The target was a DUF2513 domain-containing protein from Gammaproteobacteria, possibly a single domain of a longer chain.

Target sequence: MERDQKLLMKILEVCIKNSDDWKLDLSAKDIRGKFSSAECVHWSGVVVDGHIELLVDLGCINVEGEAPDIRIQRVTNAGYNYLDRSRRLSLRSSELPIH

Starting minibinder, 94 residues: NPPMTPELIEEAKALLVKARMQRDDGGDEYDFVEEDYEIIKKLIPYLGEEYALELERRKGKGGENIYVYNASTEEDREFYERVIRRLEEVLRNA

Co-folded model of the target and the binder:
């Protein structure tokens, strides 16, 4: 499965937007439910699940539970930094909005 | 009404996918976002006057668009069910 940087960014953005006092309790379905309809068609539930796991591997989010019942609890400092760097790269040289 | 463009047809199909996800998952909270919202407005002429009136009724008090929030009440769920069925009809005939 190929990484989709736009999806990694989108997951982090949804997490940050929906955090309360730096804390979350979001499932993969909750995350995808905050996407636009076009994004829901573009990124399947399986793809979103896989990218949540990639963000865990990267240290960008902390989770509880195990697949398929992972719940995102917090975005780490590394997650904020990843999003900041990704936003700068996306603004400079994106050929397509969807990879 | 003019025929739906291929682009609007594809946007309607995407909206239907998300609306079905909300209906089918039951306990999860899905939000329509601003982009979905703009599609819904373009679809009102094809959905029919009934849905235009219901949209205005749900939007009116407090100024919020009804498609920003998931179906959190039985009434909201029934509204989404009606919109889904109408979208299916419109797409079937498109």
């Amino acid at each position: 499965m190929e990484r989709d940087q736009k999806l990694l960014m989108k997951i982090l953005e949804v997490c940050i937007k929906n955090s309360d006092d730096w804390k979350l309790d979001l499932s993969a379905k909750d995350i995808r439910g905050k996407f636009s309809s076009a994004e829901c068609v573009h990124w399947s539930g399986v793809v979103v699940d896989g990218h949540i796991e990639l963000l865990v591997d990267l240290g960008c989010i902390n989770v509880e539970g195990e697949a398929p019942d992972i719940r995102i609890q917090r975005v780490t400092n590394a997650g904020y930094n990843y999003l900041d760097r990704s936003r700068r790269l996306s603004l400079r040289s994106s050929e397509l909005p969807i990879h | 009404n003019p025929p739906m463009t291929p682009e609007l047809i594809e946007e309607a199909k995407a909206l239907l996918v998300k609306a079905r996800m909300q209906r089918d998952d039951g306990g999860d909270e899905y939000d329509f976002v601003e982009e979905d919202y703009e599609i819904i407005k373009k679809l009102i002429p094809y959905l029919g006057e009934e849905y235009a009136l219901e949209l205005e009724r749900r939007k009116g008090k407090g100024g919020e668009n009804i498609y920003v929030y998931n179906a959190s009440t039985e009434e909201d769920r029934e509204f989404y069910e009606r919109v889904i069925r109408r979208l299916e009809e419109v797409l079937r005939n498109a």

The site centred on the target's Lys29 to Val41, two helical stretches joined by a loop at Phe35 and Ser36, with a second patch from Lys17 to Asp20. It offered charges, small side chains and exposed backbone. All structures and binding outcomes here came from a model, and none was measured. Each mutant was compared with the parent sequence, meaning the best design up to that point.

Changing leucine 15 to glutamate and glutamate 35 to glutamine brought a large predicted loss. The binder's Leu15, in the first helix, had only grazed target Ser37, and Glu35, in the second, had grazed target Ser36. Such light contacts did not explain why the model could no longer place the binder reliably.

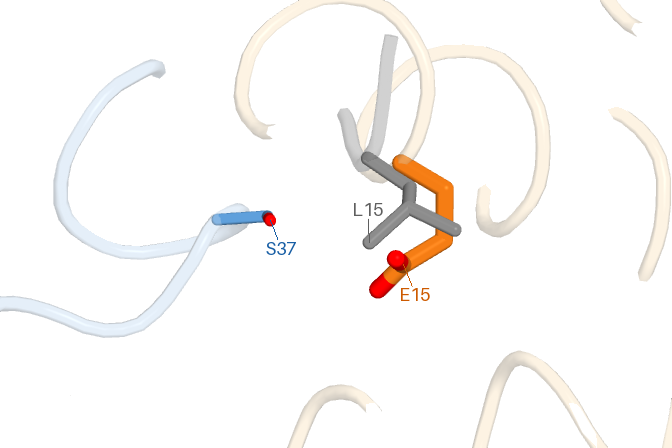
Leucine 15 to glutamate, overlaid on the parent pose near target Ser37, with the old side chain gray, the new one orange and target residues blue. Dashes in these pictures mark polar contacts in a single prediction; the description keeps to bonds found in a majority of the models.

With leucine 15 to isoleucine, aspartate 28 to glutamate and aspartate 36 to arginine, the binder was far less likely to bind, by the model, and had no dependable pose. Its loop residue Asp28 had made no lasting contact, but Asp36, in the second helix, had hydrogen-bonded to both the backbone and side chain of target Ser37. A long, positive arginine probably could not replace those bonds.

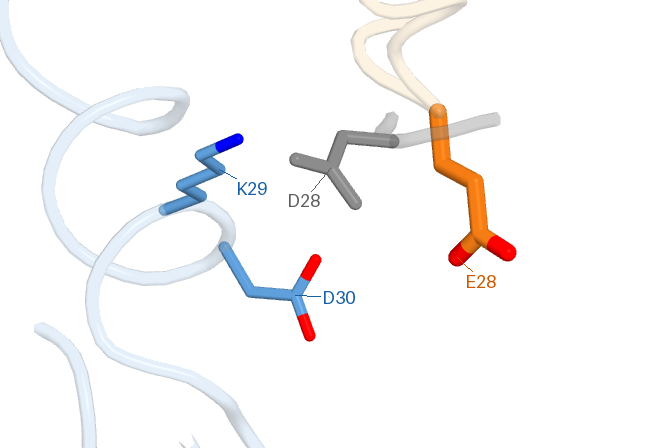
Aspartate 28 to glutamate, overlaid on the parent pose near target Lys29 and Asp30.

Glutamate 29 to proline, paired with aspartate 36 to glutamine, was computed to be highly unfavorable, leaving the docking uncertain. The binder's Glu29 had brushed target Asp30, Gly33 and Lys34. Proline may have constrained its loop, while glutamine removed the charge that had faced target Ser37.

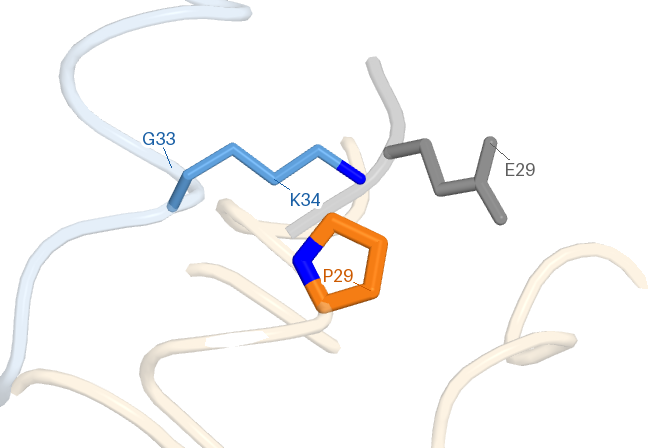
Glutamate 29 to proline, overlaid on the parent pose near target Gly33 and Lys34.

Swapping lysine 18 to isoleucine and aspartate 31 to glutamine was expected to hurt badly, and no reliable complex emerged. The binder's Lys18, in the first helix, had donated a hydrogen bond to the backbone of target Phe35, which isoleucine's side chain cannot do. Its loop residue Asp31 had formed a backbone bond with target Gly33 and a salt bridge with Lys34. Either swap could have been responsible.

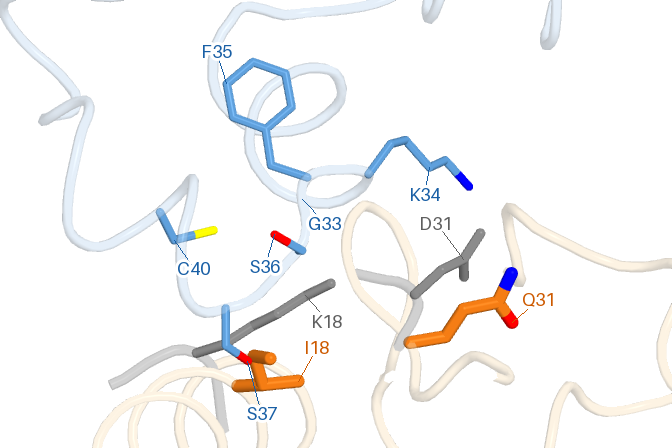
Lysine 18 to isoleucine and aspartate 31 to glutamine, overlaid on the parent pose near target Gly33 to Ser37 and Cys40.

A large predicted loss followed methionine 21 to valine with aspartate 25 to tryptophan. On the binder's first helix, Met21 had rested against target Arg32 and Cys40, and Asp25 had paired with target Lys29. The mutant had no trustworthy pose, plausibly because valine lacked the reach and tryptophan the charge.

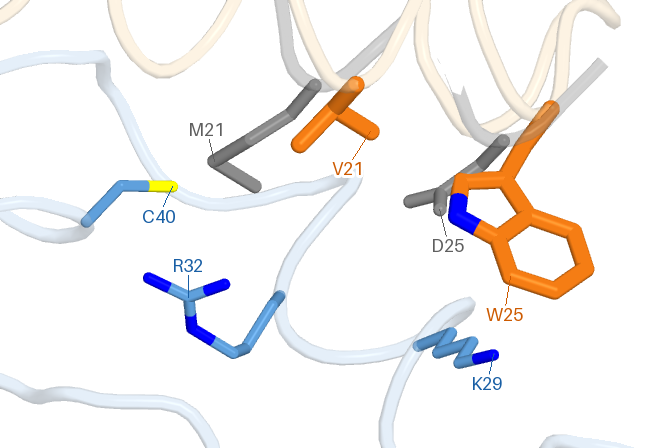
Aspartate 25 to tryptophan and methionine 21 to valine, near target Lys29, Arg32 and Cys40.

The mutant carrying aspartate 25 to phenylalanine and aspartate 36 to leucine was much less likely to bind, by the model, and could not be positioned with confidence. Hydrophobic side chains could supply neither the salt bridge to target Lys29 nor the hydrogen bonds to target Ser37, so both ends of the interface probably suffered.

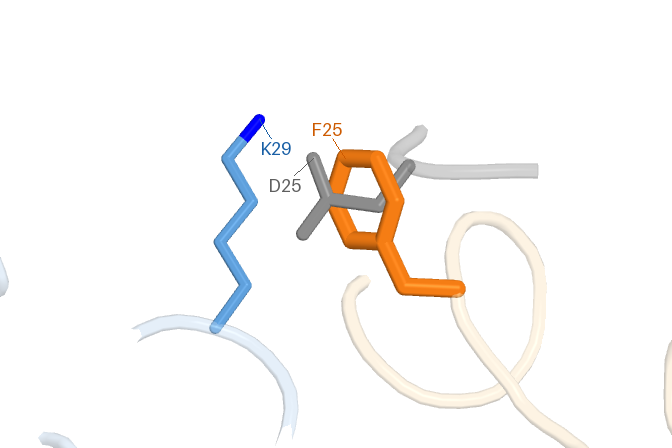
Aspartate 25 to phenylalanine, overlaid on the parent pose near target Lys29.

Alanine 14 to leucine and methionine 21 to tyrosine were together computed to be very unfavorable. The binder's small Ala14 had sat against target Ser37, and its flexible Met21 against target Arg32 and Cys40. Extra bulk on this helix face may have crowded the target, though no dependable pose remained to check.

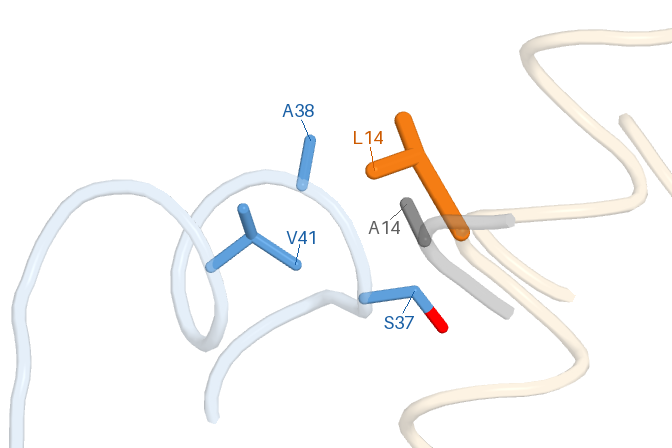
Alanine 14 to leucine, near target Ser37, Ala38 and Val41.

Glutamine 22 to asparagine with aspartate 31 to glycine gave a predicted gain and became the parent sequence. Binder position 22, in the first helix, made no lasting contact before or after. Gly31 only skimmed target Gly33, giving up aspartate's backbone bond there and its salt bridge to target Lys34. Those bonds were evidently dispensable, but their removal did not explain the gain. Glycine may have let the loop settle differently.

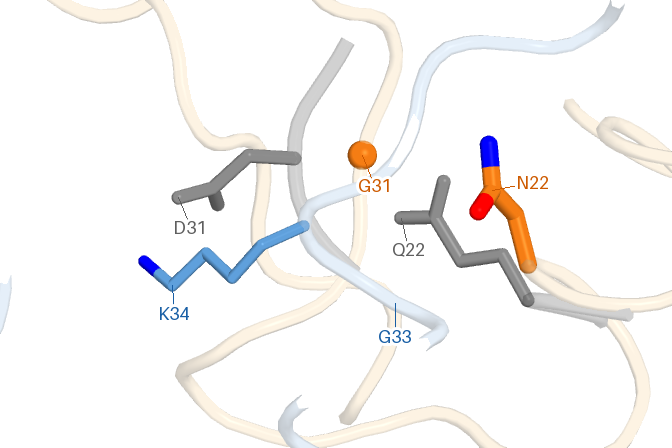
Aspartate 31 to glycine and glutamine 22 to asparagine, with target Gly33 and Lys34.

Lysine 18 to arginine plus glutamate 35 to tyrosine was expected to hurt severely, and the pose became unreliable. In the new parent, Lys18 had bonded to the backbones of target Gly33 and Phe35 while lying against Ser37 and Cys40. Arginine kept the charge, but its broad tip may have fitted poorly. The tyrosine, replacing a faint contact with target Ser36, could also have contributed.

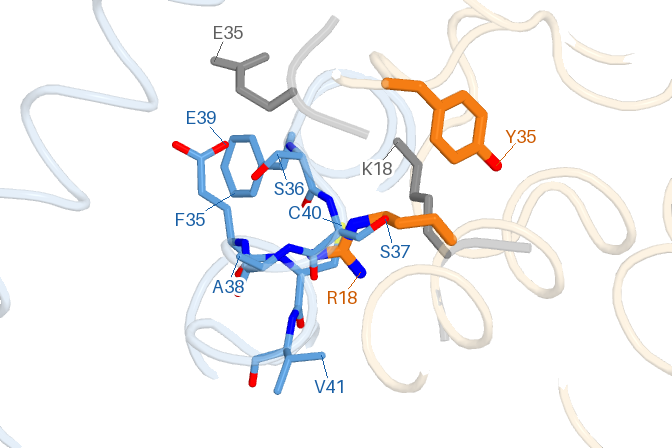
Lysine 18 to arginine and glutamate 35 to tyrosine, overlaid on the parent pose near target Phe35 to Val41.

With glycine 31 to tyrosine and glutamate 54 to lysine, the binder was more likely to bind, by the model, and both swaps were carried forward. Tyr31 lay against target Gly33, where the absent side chain left room for a ring. Lys54, in the binder's third helix, made no lasting contact, like the glutamate before it.

The pose also shifted. Binder Val17 reached target Cys40, and Asp25 moved its salt bridge from target Lys29 to Arg32. Binder Glu29 traded a contact with target Asp30 and a salt bridge to Lys34 for a backbone bond to Lys29. Neither swap could be credited alone.

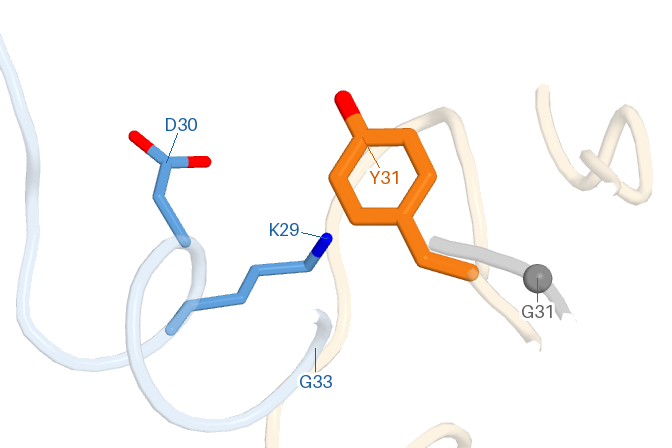
Glycine 31 to tyrosine, near target Lys29, Asp30 and Gly33.

Leucine 15 to tyrosine and valine 17 to threonine produced a steep predicted loss. Tyr15 still only grazed target Ser37. Thr17, on the binder's first helix, kept valine's contact with target Val41 but lost Cys40, suggesting that a hydroxyl suited this nonpolar patch less well than a methyl.

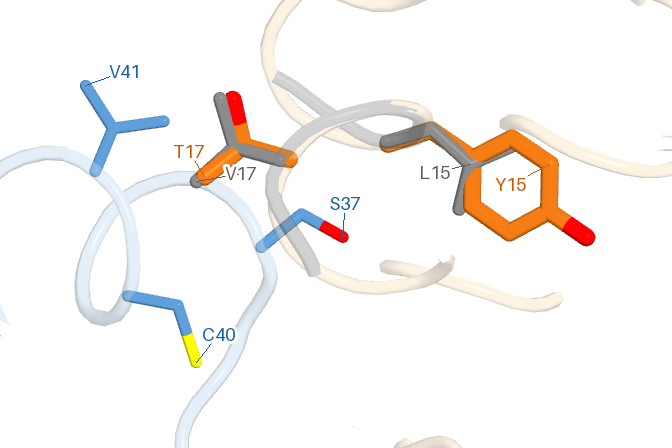
Valine 17 to threonine and leucine 15 to tyrosine, near target Ser37, Cys40 and Val41.

The combination of valine 33 to glutamine, glutamate 35 to glutamine and aspartate 36 to glutamate was computed to be strongly unfavorable, with no credible placement. The binder's loop residue Val33 had nestled against target Lys34, Phe35 and Ser36, and Glu35 against Ser36. Glu36 preserved the charge, but its extra carbon may have overshot target Ser37.

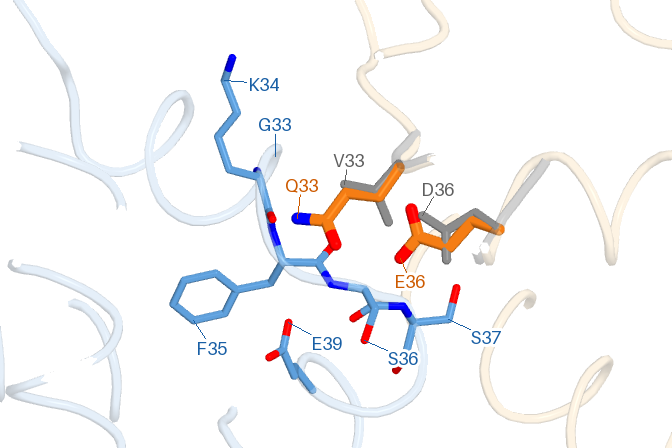
Aspartate 36 to glutamate and valine 33 to glutamine, overlaid on the parent pose near target Gly33 to Ser37 and Glu39.

Glycine 27 to glutamine, aspartate 36 to alanine and glutamate 64 to tryptophan made binding far less likely, by the model, and the pose doubtful. The binder's loop residue Gly27 had only brushed target Lys29, and its strand residue Glu64 target Lys34. The likeliest cause was alanine's inability to hydrogen-bond to target Ser37 through its side chain.

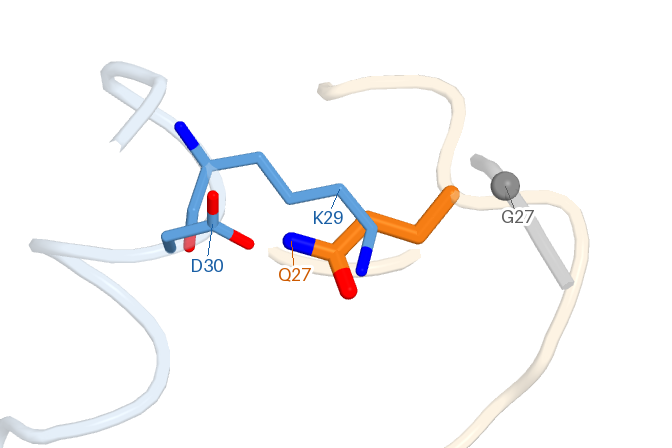
Glycine 27 to glutamine, overlaid on the parent pose near target Lys29 and Asp30.

Aspartate 25 to histidine with valine 33 to isoleucine was expected to hurt greatly, and the model found no convincing arrangement. Histidine removed the negative charge that had paired with target Arg32. Isoleucine added just one carbon, though perhaps too much against the target's Lys34 to Ser36.

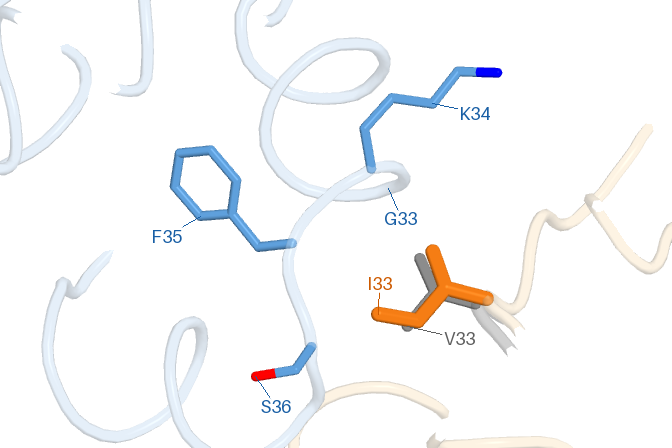
Valine 33 to isoleucine, near target Gly33 to Ser36.

Aspartate 25 to glutamine, glutamate 35 to asparagine and isoleucine 66 to valine led to a large predicted loss. Gln25 still touched target Lys29 but had no salt bridge to Arg32. Asn35 lost target Ser36, and Val66, on a binder strand, kept only a trace of isoleucine's contact with target Lys34. Binder Val17 also left target Cys40, and Glu29 lost its backbone bond to target Lys29, suggesting a general loosening.

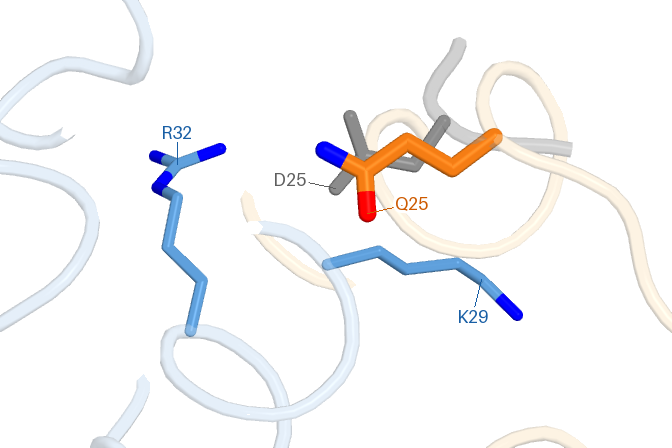
Aspartate 25 to glutamine, near target Lys29 and Arg32.

Methionine 21 to valine alongside glycine 62 to phenylalanine was computed to be unfavorable. Val21 kept target Arg32 but no longer reached Cys40, while Phe62, in a binder loop, leaned on target Lys17, which glycine had scarcely met. Binder Lys61 traded its contact with target Asn18 for a bond to the Ser19 backbone, and new hydrogen bonds reached target Arg32 and Lys29. These additions apparently did not offset the losses.

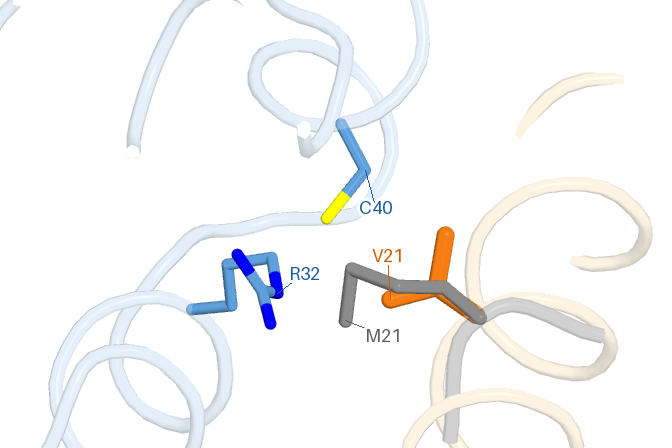
Methionine 21 to valine, near target Arg32 and Cys40.

Glycine 27 to proline, tyrosine 31 to glycine and alanine 94 to valine were together expected to help, and this mutant became the parent sequence. None of the new residues made a lasting contact, so any benefit was probably indirect, perhaps through proline shaping the loop. Binder Tyr30 gained a bond to the backbone of target Lys29, and Asp25 moved its salt bridge from target Arg32 back to Lys29. The predicted gain came despite binder Val17 leaving target Cys40, and Glu29 losing its backbone bond and approaching the like-charged target Asp30.

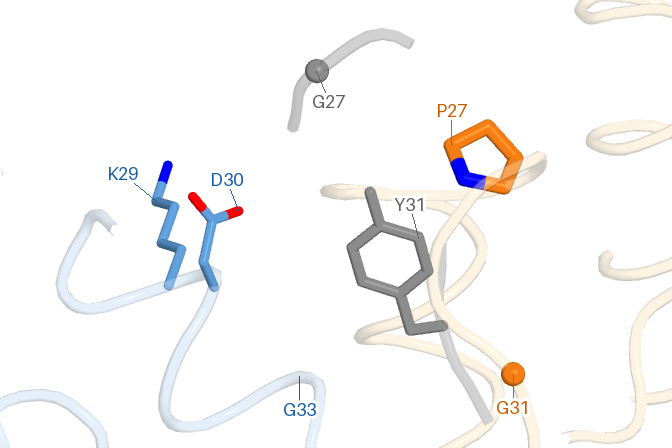
Tyrosine 31 to glycine and glycine 27 to proline, near target Lys29, Asp30 and Gly33.

That mutant was the best overall, with a confidently modelled interface, and was far more likely to bind than the starting design, by the model. It differed from the start at Asn22, Pro27, Gly31, Lys54 and Val94.

Final sequence: NPPMTPELIEEAKALLVKARMNRDDGPDEYGFVEEDYEIIKKLIPYLGEEYALKLERRKGKGGENIYVYNASTEEDREFYERVIRRLEEVLRNV

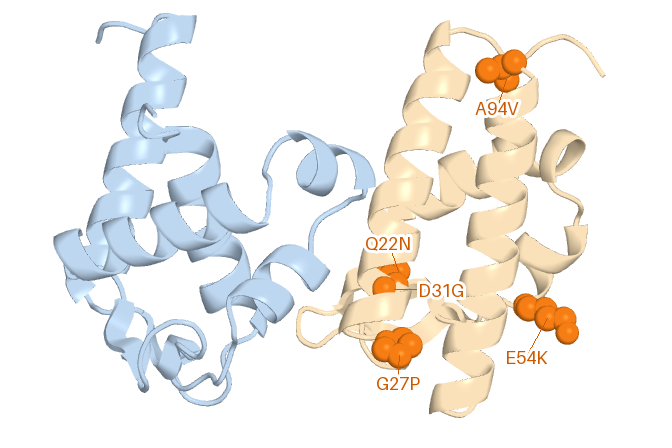
The whole final complex, with the target pale blue, the binder pale orange and side chains that differ from the start as orange spheres.

The predictions favored keeping the original anchors and varying the loop around them, although swaps always came in groups, so individual roles remained inferences. The binder's interface rested on a short, acidic Asp36 bonding to target Ser37, Lys18 donating to the Gly33 and Phe35 backbones, and a negative Asp25 facing Lys29 or Arg32. Around them, the model preferred a small Ala14 at target Ser37, a nonpolar Val17 at Val41, a long, flexible Met21 across Arg32 and Cys40, and a compact Val33 at Ser36. Binder Tyr30, never varied, ended up hydrogen-bonded to target Lys29 and Asp30.

Binder position 31 accepted glycine or tyrosine and needed no salt bridge. The predictions argued against neutralizing binder Asp25, adding bulk to the first helix's contact face, or replacing Lys18 or Asp36, even with the same charge. Binder Leu15 and Glu35 also seemed best left alone, since every mutant that changed either brought a large predicted loss despite their modest contacts.